Nanobody design against the HTH-type transcriptional regulator CymR from Planctomycetia

Target sequence: MQIPARVHYACLAMLDLASQAGAGKPVALREITQRHGIPQPFLVQILQQLKAAGWVTSTRGAQGGYSLLVRPEQLSLLDIAQQIGCGDSGCGGGDDDTPEARVLRGVWEQASEAFREALAQTRLSDLAERCSEPSETMFYI

Starting nanobody, numbered sequentially like the target and not by an antibody scheme: QVQLVESGGALVQPGGSLRLSCAASGFTISGLILRWYRQAPGKEREWVAGMSSYNDKTSYEDSVKGRFTISRDDARNTVYLQMNSLKPEDTAVYYCNVLDDKEYWGQGTQVTVSS

Computed backbone of the complex, before any changes:
Amino acid sequence: MQIPARVHYACLAMLDLASQAGAGKPVALREITQRHGIPQPFLVQILQQLKAAGWVTSTRGAQGGYSLLVRPEQLSLLDIAQQIGCGDSGCGGGDDDTPEARVLRGVWEQASEAFREALAQTRLSDLAERCSEPSETMFYI
Amino acid sequence: QVQLVESGGALVQPGGSLRLSCAASGFTISGLILRWYRQAPGKEREWVAGMSSYNDKTSYEDSVKGRFTISRDDARNTVYLQMNSLKPEDTAVYYCNVLDDKEYWGQGTQVTVSS
């Protein structure tokens, strides 16, 4: 399974806002695009979806931007993936009545459940904490 | 019932100091984004200072950096803004802002810096 680009960018945007939340300042759209290389058309649409979910708010003006409205410990990667409309329902088309198709569907259902459980166990706050720790591999050149 | 009540606004001379308080009730400020905004007459409300009680990082608008300090007291469920070296351009109504399941605002407290 691959993570859709929209889900990845949404998770990056939410993680950026969680990481910058410590500073307490609204985060401008351009700051997010520049830090993470997220294409601006995608980010605009993603932030609208996250705002519709009630997870972010925006402030107008020269010092405006986006901020979290959800406590990072209360939001999982699964919540974000589901809000962005990432269907992890299988792409297994065809007739379901053959014994072979039923067996294969069972395997895909188990894999899909494991995938969803992994995302559900990952809290936005846990990731934000991991990003604030010093890198062990950081070197001067 | 969520409520934010600011206090400590006053008339002070240039160079003076004030400490603003924002008492929260109906929720706990721990783990939330905490901010101060201000609105001068005839101007839009502007962000002044912020912190997350999640990791205690702070940030400030450039014109107040080094003069203002945001802090909190979790036991009193209160946010503070220590304002030093006050200038006439700091004259405004100061608002406490907290982000939880919604954006919450206090009613504001007036700060006037005039000789």
């Amino acid at each position: 399974m691959q993570i859709p680009a929209r889900v990845h960018y949404a998770c990056l945007a939410m993680l950026d806002l969680a990481s910058q939340a410590g500073a307490g300042k609204p985060v401008a759209l351009r700051e997010i695009t520049q830090r993470h290389g997220i294409p601006q058309p995608f980010l605009v649409q993603i932030l609208q979806q996250l705002k519709a979910a009630g997870w972010v708010t925006s402030t107008r003006g020269a010092q405006g931007g986006y901020s979290l409205l959800v406590r990072p410990e209360q939001l999982s990667l699964l919540d974000i993936a589901q809000q962005i409309g990432c269907g992890d329902s299988g792409c297994g088309g065809g007739d379901d009545d053959t014994p072979e198709a039923r067996v294969l569907r069972g395997v895909w259902e188990q894999a899909s459940e494991a995938f969803r459980e992994a995302l559900a166990q990952t809290r936005l706050s846990d990731l934000a904490e991991r990003c604030s720790e010093p890198s062990e591999t950081m070197f001067y050149i | 019932q969520v409520q934010l009540v600011e206090s400590g606004g006053a008339l002070v001379q240039p160079g003076g100091s004030l400490r603003l308080s924002c008492a929260a009730s109906g929720f706990t400020i721990s783990g939330l984004i905490l901010r101060w905004y201000r609105q001068a007459p005839g101007k839009e409300r502007e962000w002044v200072a912020g912190m997350s009680s999640y990791n205690d990082k702070t940030s400030y608008e450039d014109s107040v950096k080094g003069r203002f300090t945001i802090s909190r007291d979790d036991a009193r469920n209160t946010v503070y803004l220590q304002m030093n070296s006050l200038k006439p351009e700091d004259t405004a109504v100061y608002y406490c802002n907290v982000l939880d399941d919604k954006e919450y605002w206090g009613q504001g407290t007036q700060v006037t810096v005039s000789s």

All structures and effects described here come from computation, not from experiment.

Trial 1 makes four changes to the binder: Leu32 to Tyr, Ser52 to Asp, Tyr54 to Lys and Asp100 to Asn. In CDR1, Leu32 rests against target Arg71. In CDR2, Ser52 lies on target Gly22, while Tyr54 sits on Ser125 and hydrogen bonds to its backbone. Asp100 in CDR3 grazes target Leu69, Val70 and Arg71. The predicted verdict is a large gain, and this variant becomes the current lead.

Lys54 trades Ser125 for a salt bridge with target Glu73. The other new residues make only light contact: Tyr32 with Arg71, Asp52 with Ala23, and Asn100 with Leu69 and Arg71. Some packing on target Gly22, Pro26 and Leu69 is lost. The new charge pair is a plausible source of the gain, but no change is tested alone.

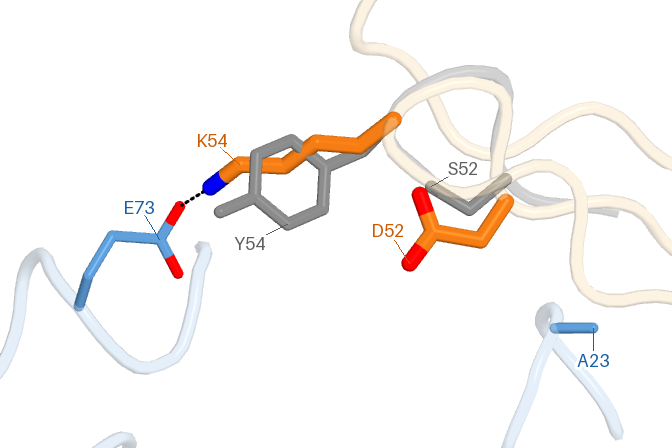
Tyr54 to Lys and Ser52 to Asp near target Ala23 and Glu73, with the old binder laid onto the new pose, old side chains in gray, new ones in orange and target residues in blue. Dashes in these pictures mark polar contacts in a single prediction; the text counts only contacts that most of the models share.

Trial 2 changes Ser59 to Glu in CDR2, where the serine hydrogen bonds to the backbone of target Gly22 and Ala23. Per the model, this probably leaves affinity about where it was, and the lead stays. Glu59 gives up those bonds and leans on target Lys25, which may roughly compensate.

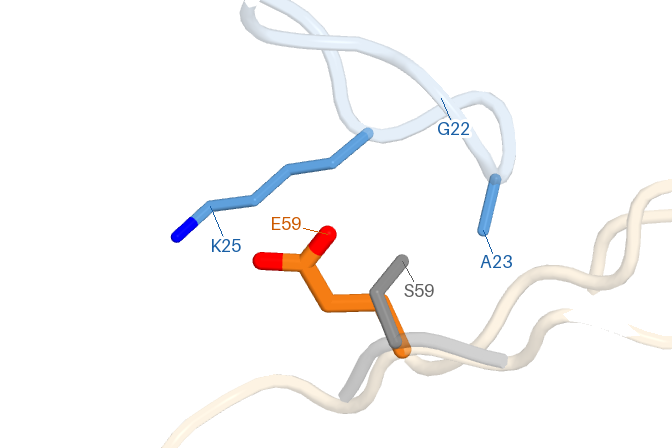
Ser59 to Glu with target Gly22, Ala23 and Lys25.

Trial 3 combines Ile33 to Ser, Ser59 to Gln, Lys102 to Met and Glu103 to Lys. Ile33 in CDR1 brushes target Gly24, and Ser59 bonds to the Gly22 and Ala23 backbone. In CDR3, Lys102 grazes target Leu69, and Glu103 lies against the strand residue Thr57 and hydrogen bonds to it. The result is predicted to be a much looser binder than the current lead and is set aside. It has no reliable pose. Lysine cannot accept a hydrogen bond as glutamate does, which may matter at Thr57, but any of the four changes could contribute.

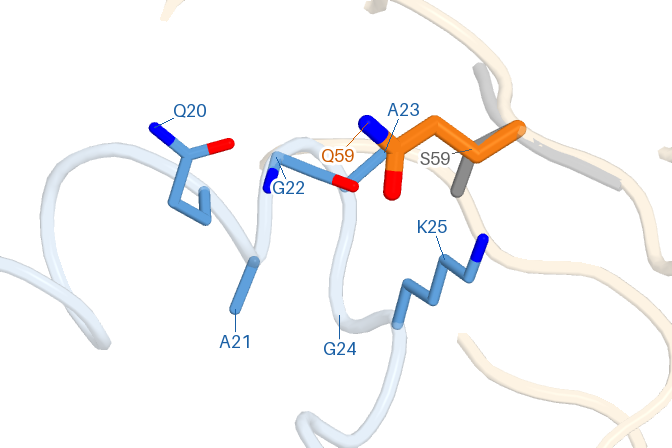
Ser59 to Gln, laid onto the earlier pose, beside target Gln20 through Lys25.

Trial 4 changes Arg35 to Glu in CDR1. The arginine lies on target Gly24 and hydrogen bonds to both its backbone and Ser67, linking a loop to a strand. The variant's predicted grip is far looser than before, so Arg35 stays. The model cannot place this binder with confidence. Glutamate is shorter and cannot donate hydrogen bonds, so it probably fails to make that link.

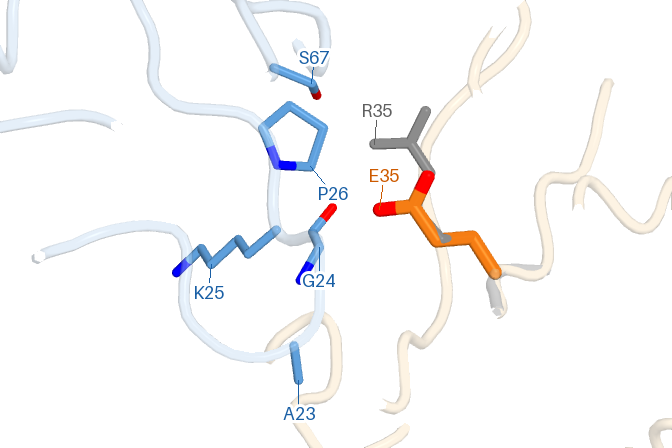
Arg35 to Glu, laid onto the earlier pose, with target Gly24, Pro26 and Ser67.

Trial 5 tests Ile33 to Val, Arg35 to Asn, Met51 to Phe and Asp101 to Gln. Ile33 brushes target Gly24, and Arg35 bridges Gly24 and Ser67. Met51 in CDR2 shares a backbone-to-backbone hydrogen bond with target Ala23, and Asp101 in CDR3 lightly meets Leu69 and Gln74. Under these changes, predicted affinity moves sharply downward, and none is kept. No dependable pose emerges. Losing the arginine is a likely cause, though this trial does not separate it from the rest.

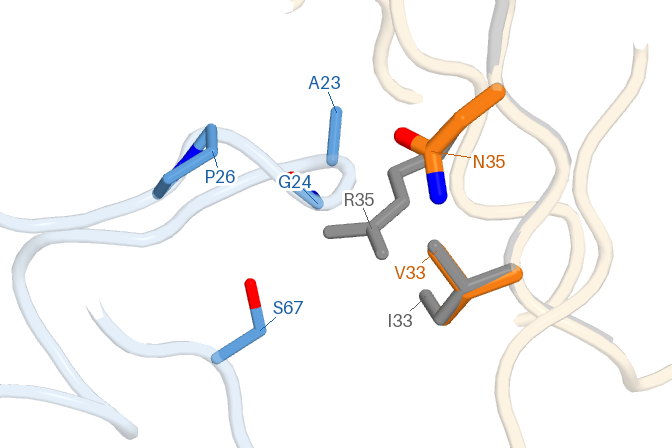
Arg35 to Asn and Ile33 to Val, laid onto the earlier pose, with target Ala23, Gly24, Pro26 and Ser67.

Trial 6 changes Leu99 to Tyr in CDR3, where the leucine sits in loose contact with target Thr57, Ser67 and Leu68. Computationally, this binder compares very unfavorably with the current lead, and Leu99 stays.

Tyr99 itself fits against target Leu68, Leu69 and Val70 and hydrogen bonds to the Leu68 backbone. Binder Glu61 and Glu103 also gain packing, on Gln63 and Leu69 respectively. However, Arg35 loses its bond to the Gly24 backbone, and Glu103 loses its bond to Thr57. The larger ring seems to shift the binder, making local contacts at the expense of more valuable ones.

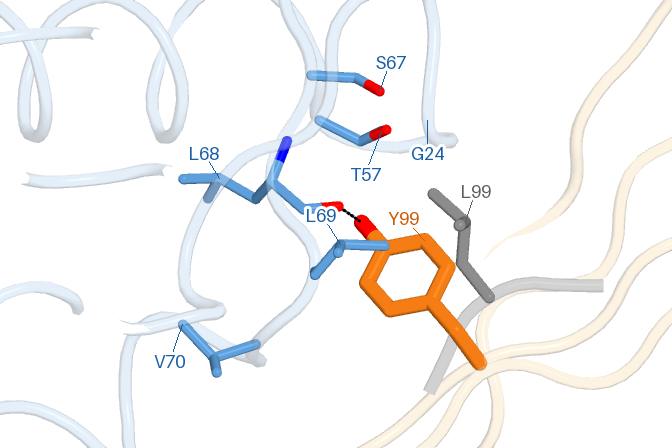
Leu99 to Tyr with target Gly24, Thr57 and Ser67 through Val70.

Trial 7 changes Glu103 to Tyr, replacing the side chain that rests on and hydrogen bonds to target Thr57. The computed verdict is a large loss, so the lead keeps Glu103. The variant's pose is uncertain. A bulky, neutral ring probably cannot meet the threonine hydroxyl as a flexible carboxylate does.

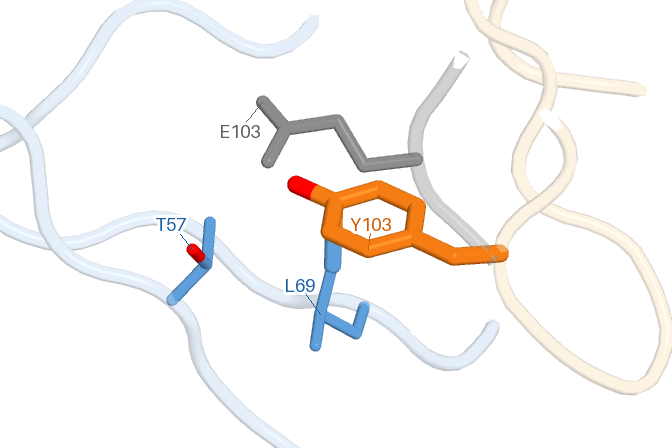
Glu103 to Tyr with target Thr57 and Leu69.

Trial 8 changes Arg35 to His at the bridge between target Gly24 and Ser67. Per the model, this probably lowers affinity greatly, and it is not adopted. No trustworthy pose is found. Histidine can donate a hydrogen bond, but it likely lacks the reach and the multiple donors needed to serve both partners.

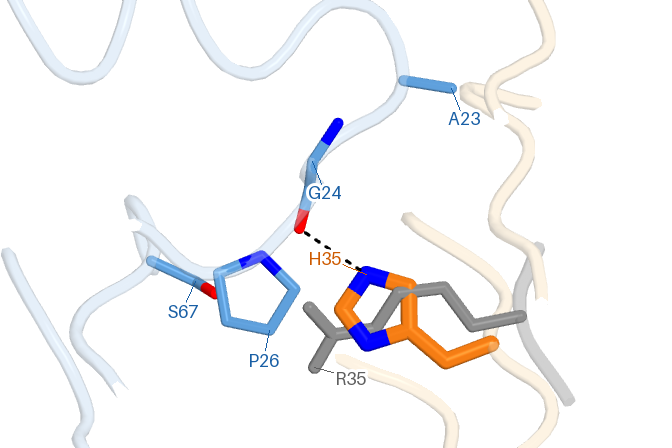
Arg35 to His with target Ala23, Gly24, Pro26 and Ser67.

Trial 9 changes Thr58 to Val in CDR2, where the threonine only skims target Ala23. The resulting binder is expected to be about as tight as the current lead, which stays as it is. Val58 skims Ala23 too. The two side chains are similar in shape, and the hydroxyl apparently adds little to the interface.

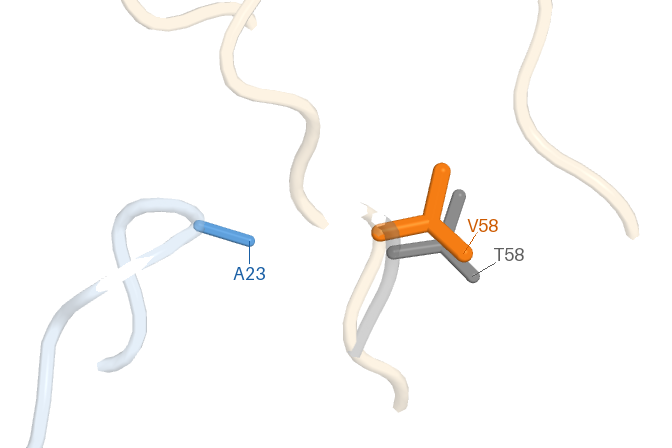
Thr58 to Val beside target Ala23.

Trial 10 brings together Gly50 to Leu, Asp52 to Trp, Lys54 to Arg and Asp101 to Ile. Gly50 and Asp52 in CDR2 lie at the edge of target Ala23, Lys54 pairs with Glu73, and Asp101 grazes Leu69 and Gln74. This variant's modelled grip is much looser than before, and it is dropped. It settles into no convincing pose. Leucine and tryptophan may crowd the Ala23 loop, but the individual effects are unknown.

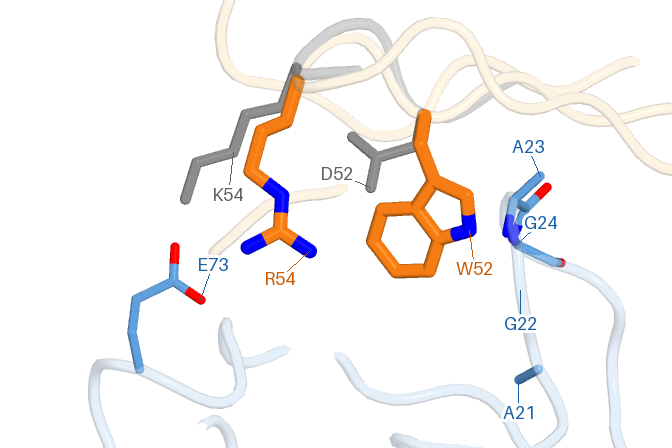
Asp52 to Trp and Lys54 to Arg, laid onto the earlier pose, with target Ala21 through Gly24 and Glu73.

Trial 11 tests Gly31 to Glu, Met51 to Val, Ser59 to Tyr and Asn100 to Phe. Gly31 in CDR1 brushes target Arg71, Met51 and Ser59 bond to the backbone of the Gly22 and Ala23 loop, and Asn100 grazes Leu69 and Arg71. Under this set, computed affinity falls steeply, and the lead is unchanged. The model offers no reliable placement. Three positions grow considerably, so crowding is possible, though it cannot be pinned on one.

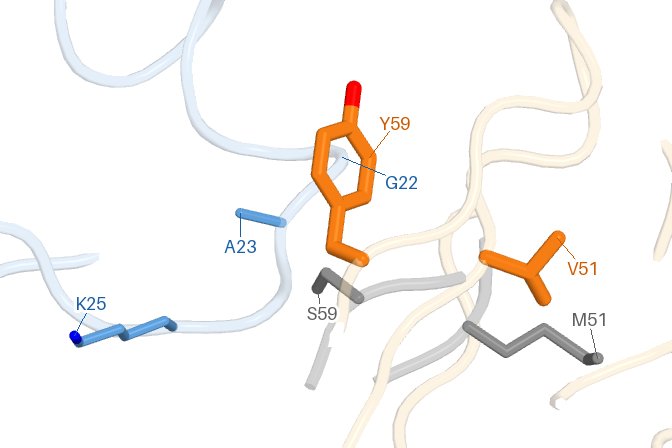
Ser59 to Tyr and Met51 to Val with target Gly22, Ala23 and Lys25.

Trial 12 changes Tyr32 to Val, where the tyrosine has only slight contact with target Arg71. In the computation, this binder fares far worse than the current lead, so Tyr32 stays.

Val32 keeps the slight contact, so the local picture does not explain the result. Farther away, Arg35 loses its bonds to Gly24 and Ser67, and Glu103 loses its bond to Thr57. Binder Trp47, Glu61 and Leu99 gain packing on Gly24, Gln63 and Leu69 respectively. As in trial 6, added packing does not appear to replace those bonds. A larger residue at position 32 may help set the binder's orientation.

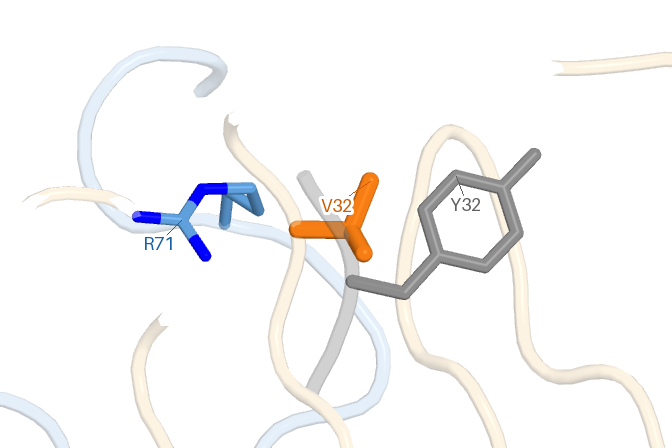
Tyr32 to Val beside target Arg71.

Trial 13 changes Arg35 to Asn alone, again at the link between target Gly24 and Ser67. The predicted verdict is a large loss, and the arginine is retained. There is no dependable pose. The amide can donate hydrogen bonds but is probably too short, and this change by itself could account for the outcome of trial 5.

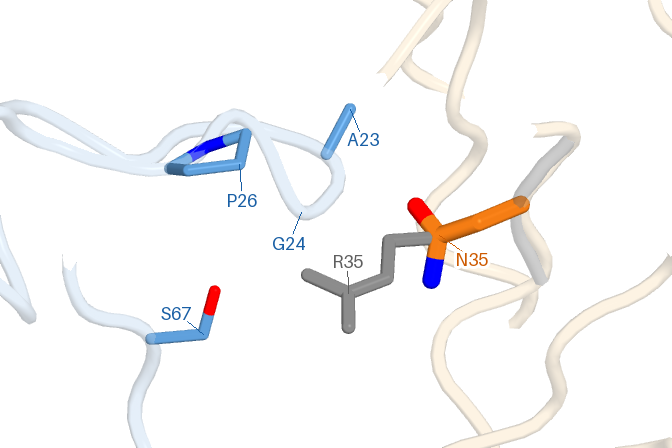
Arg35 to Asn, laid onto the earlier pose, with target Ala23, Gly24, Pro26 and Ser67.

Trial 14 combines Arg35 to Gln, Ser59 to Gln, Leu99 to Gln and Asn100 to Leu. Arg35 and Ser59 hydrogen bond to the target's Gly22 to Gly24 loop, with Arg35 also reaching Ser67. Leu99 lightly meets Thr57, Ser67 and Leu68, and Asn100 grazes Leu69 and Arg71. Per the model, the set probably weakens binding severely, and it is discarded. The pose is unresolved. This fits the other replacements of Arg35, although glutamine is not isolated here.

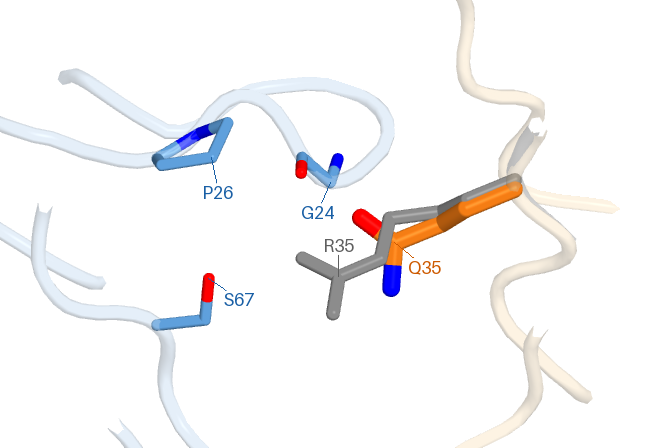
Arg35 to Gln, laid onto the earlier pose, with target Gly24, Pro26 and Ser67.

Trial 15 changes Ile33 to Phe, where the isoleucine just brushes target Gly24. The result is predicted to be a tighter binder than the current lead and takes its place.

Phe33 lies across target Ala21, Ala23 and Gly24, and its neighbor Tyr32 now presses against Leu68, Val70 and Arg71. Alanine and glycine leave a shallow surface that a flat ring can cover well. The gain likely reflects both that cover and the better seating of Tyr32.

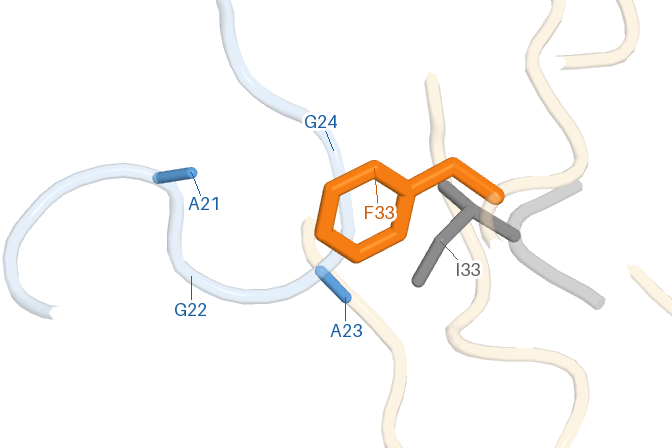
Ile33 to Phe with target Ala21, Gly22, Ala23 and Gly24.

Trial 16 changes Ser59 to Phe. In the new lead, the serine rests against target Ala23. The variant's expected grip is far looser than before, so Ser59 stays. The model finds no credible pose. Since glutamate was tolerated here in the earlier lead, length alone is probably not the trouble. A rigid ring may be unable to bend away from the loop as a flexible chain can.

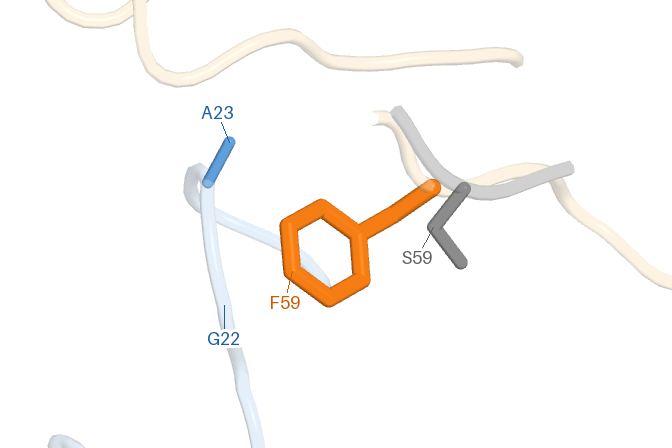
Ser59 to Phe with target Gly22 and Ala23.

Trial 17 changes Asp101 to Gly. In the current lead, the backbone of Asp101 hydrogen bonds to the backbone of target Leu69. Under this change, predicted affinity moves upward, and the variant becomes the lead. Gly101 keeps the same bond, so its contacts do not explain the gain. Glycine may let CDR3 adopt the required shape more easily, or it may help by removing a charge that has no partner.

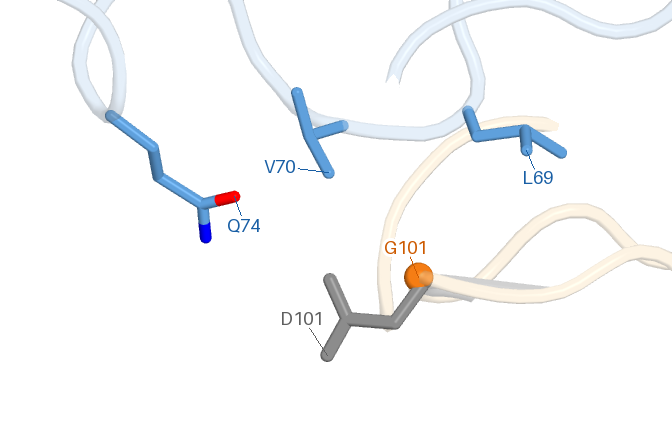
Asp101 to Gly with target Leu69, Val70 and Gln74.

Trial 18 tests Gly50 to Asn, Thr58 to Tyr, Asn100 to His and Gly101 to Val. Gly50 and Thr58 skim target Ala23, Asn100 grazes Leu69, and Gly101 makes the backbone bond to Leu69. Computationally, this binder compares very poorly with the current lead and is not kept. It cannot be placed reliably. Replacing two glycines could crowd the interface or strain the backbone, but the four changes cannot be told apart.

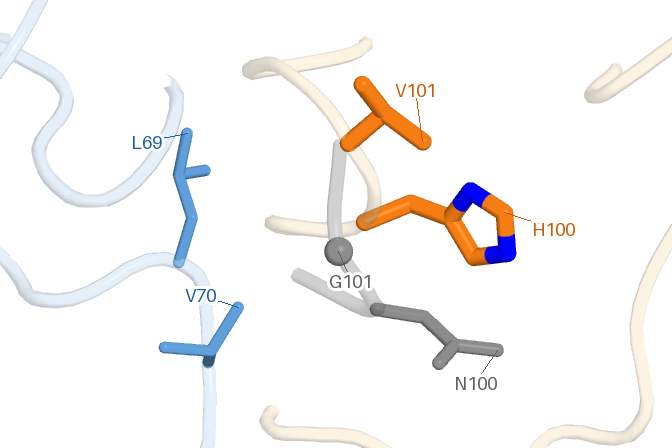
Gly101 to Val and Asn100 to His, laid onto the earlier pose, with target Leu69 and Val70.

The best design overall is the lead from trial 17, which is predicted to bind far better than the start and has a confidently modelled interface. It carries Leu32 to Tyr, Ile33 to Phe, Ser52 to Asp, Tyr54 to Lys, Asp100 to Asn and Asp101 to Gly.

Final sequence: QVQLVESGGALVQPGGSLRLSCAASGFTISGYFLRWYRQAPGKEREWVAGMDSKNDKTSYEDSVKGRFTISRDDARNTVYLQMNSLKPEDTAVYYCNVLNGKEYWGQGTQVTVSS

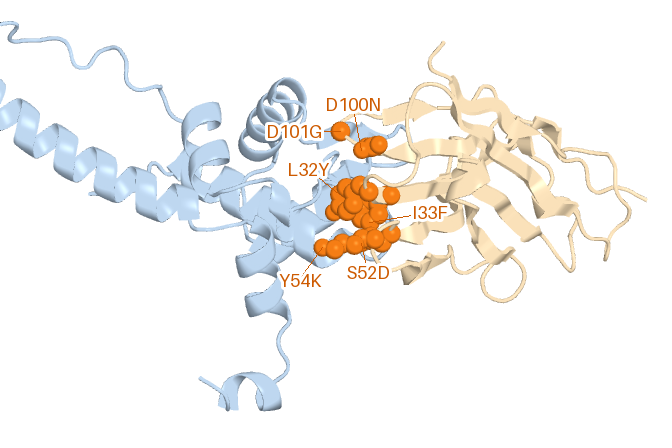
The whole final complex, with the target in pale blue, the binder in pale orange and side chains that differ from the start as orange spheres.

The predictions favor a binder that holds two stretches of CymR, Ala21 to Pro26 and Ser67 to Glu73. Binder position 35 needs the long, multiple-donor side chain of arginine to link Gly24 and Ser67, and Glu103 supplies a hydrogen bond to nearby Thr57. Aromatic rings suit CDR1, with Phe33 covering Ala21, Ala23 and Gly24, and Tyr32 lying on Leu68, Val70, Arg71 and Pro72.

In CDR2, the favored design offers complementary charges, Asp52 to target Arg71 and Lys54 to Glu73. Neither is tested alone, and Lys54 also sits close to the like charge of Arg71. Backbone bonds join Met51 to target Ala23 and position 101 to Leu69, where glycine is preferred over aspartate. The framework adds Trp47 on target Gly24 to Pro26, Tyr37 on Thr59, and Glu44 at Gly61 and Ala62.

The predictions tolerate valine at binder position 58 and glutamate at 59, without benefit. They argue against replacing Arg35, shrinking Tyr32 to valine, or putting aromatic rings at 59, 99 or 103. Extra packing is favored only where it leaves the hydrogen bonds of Arg35 and Glu103 intact.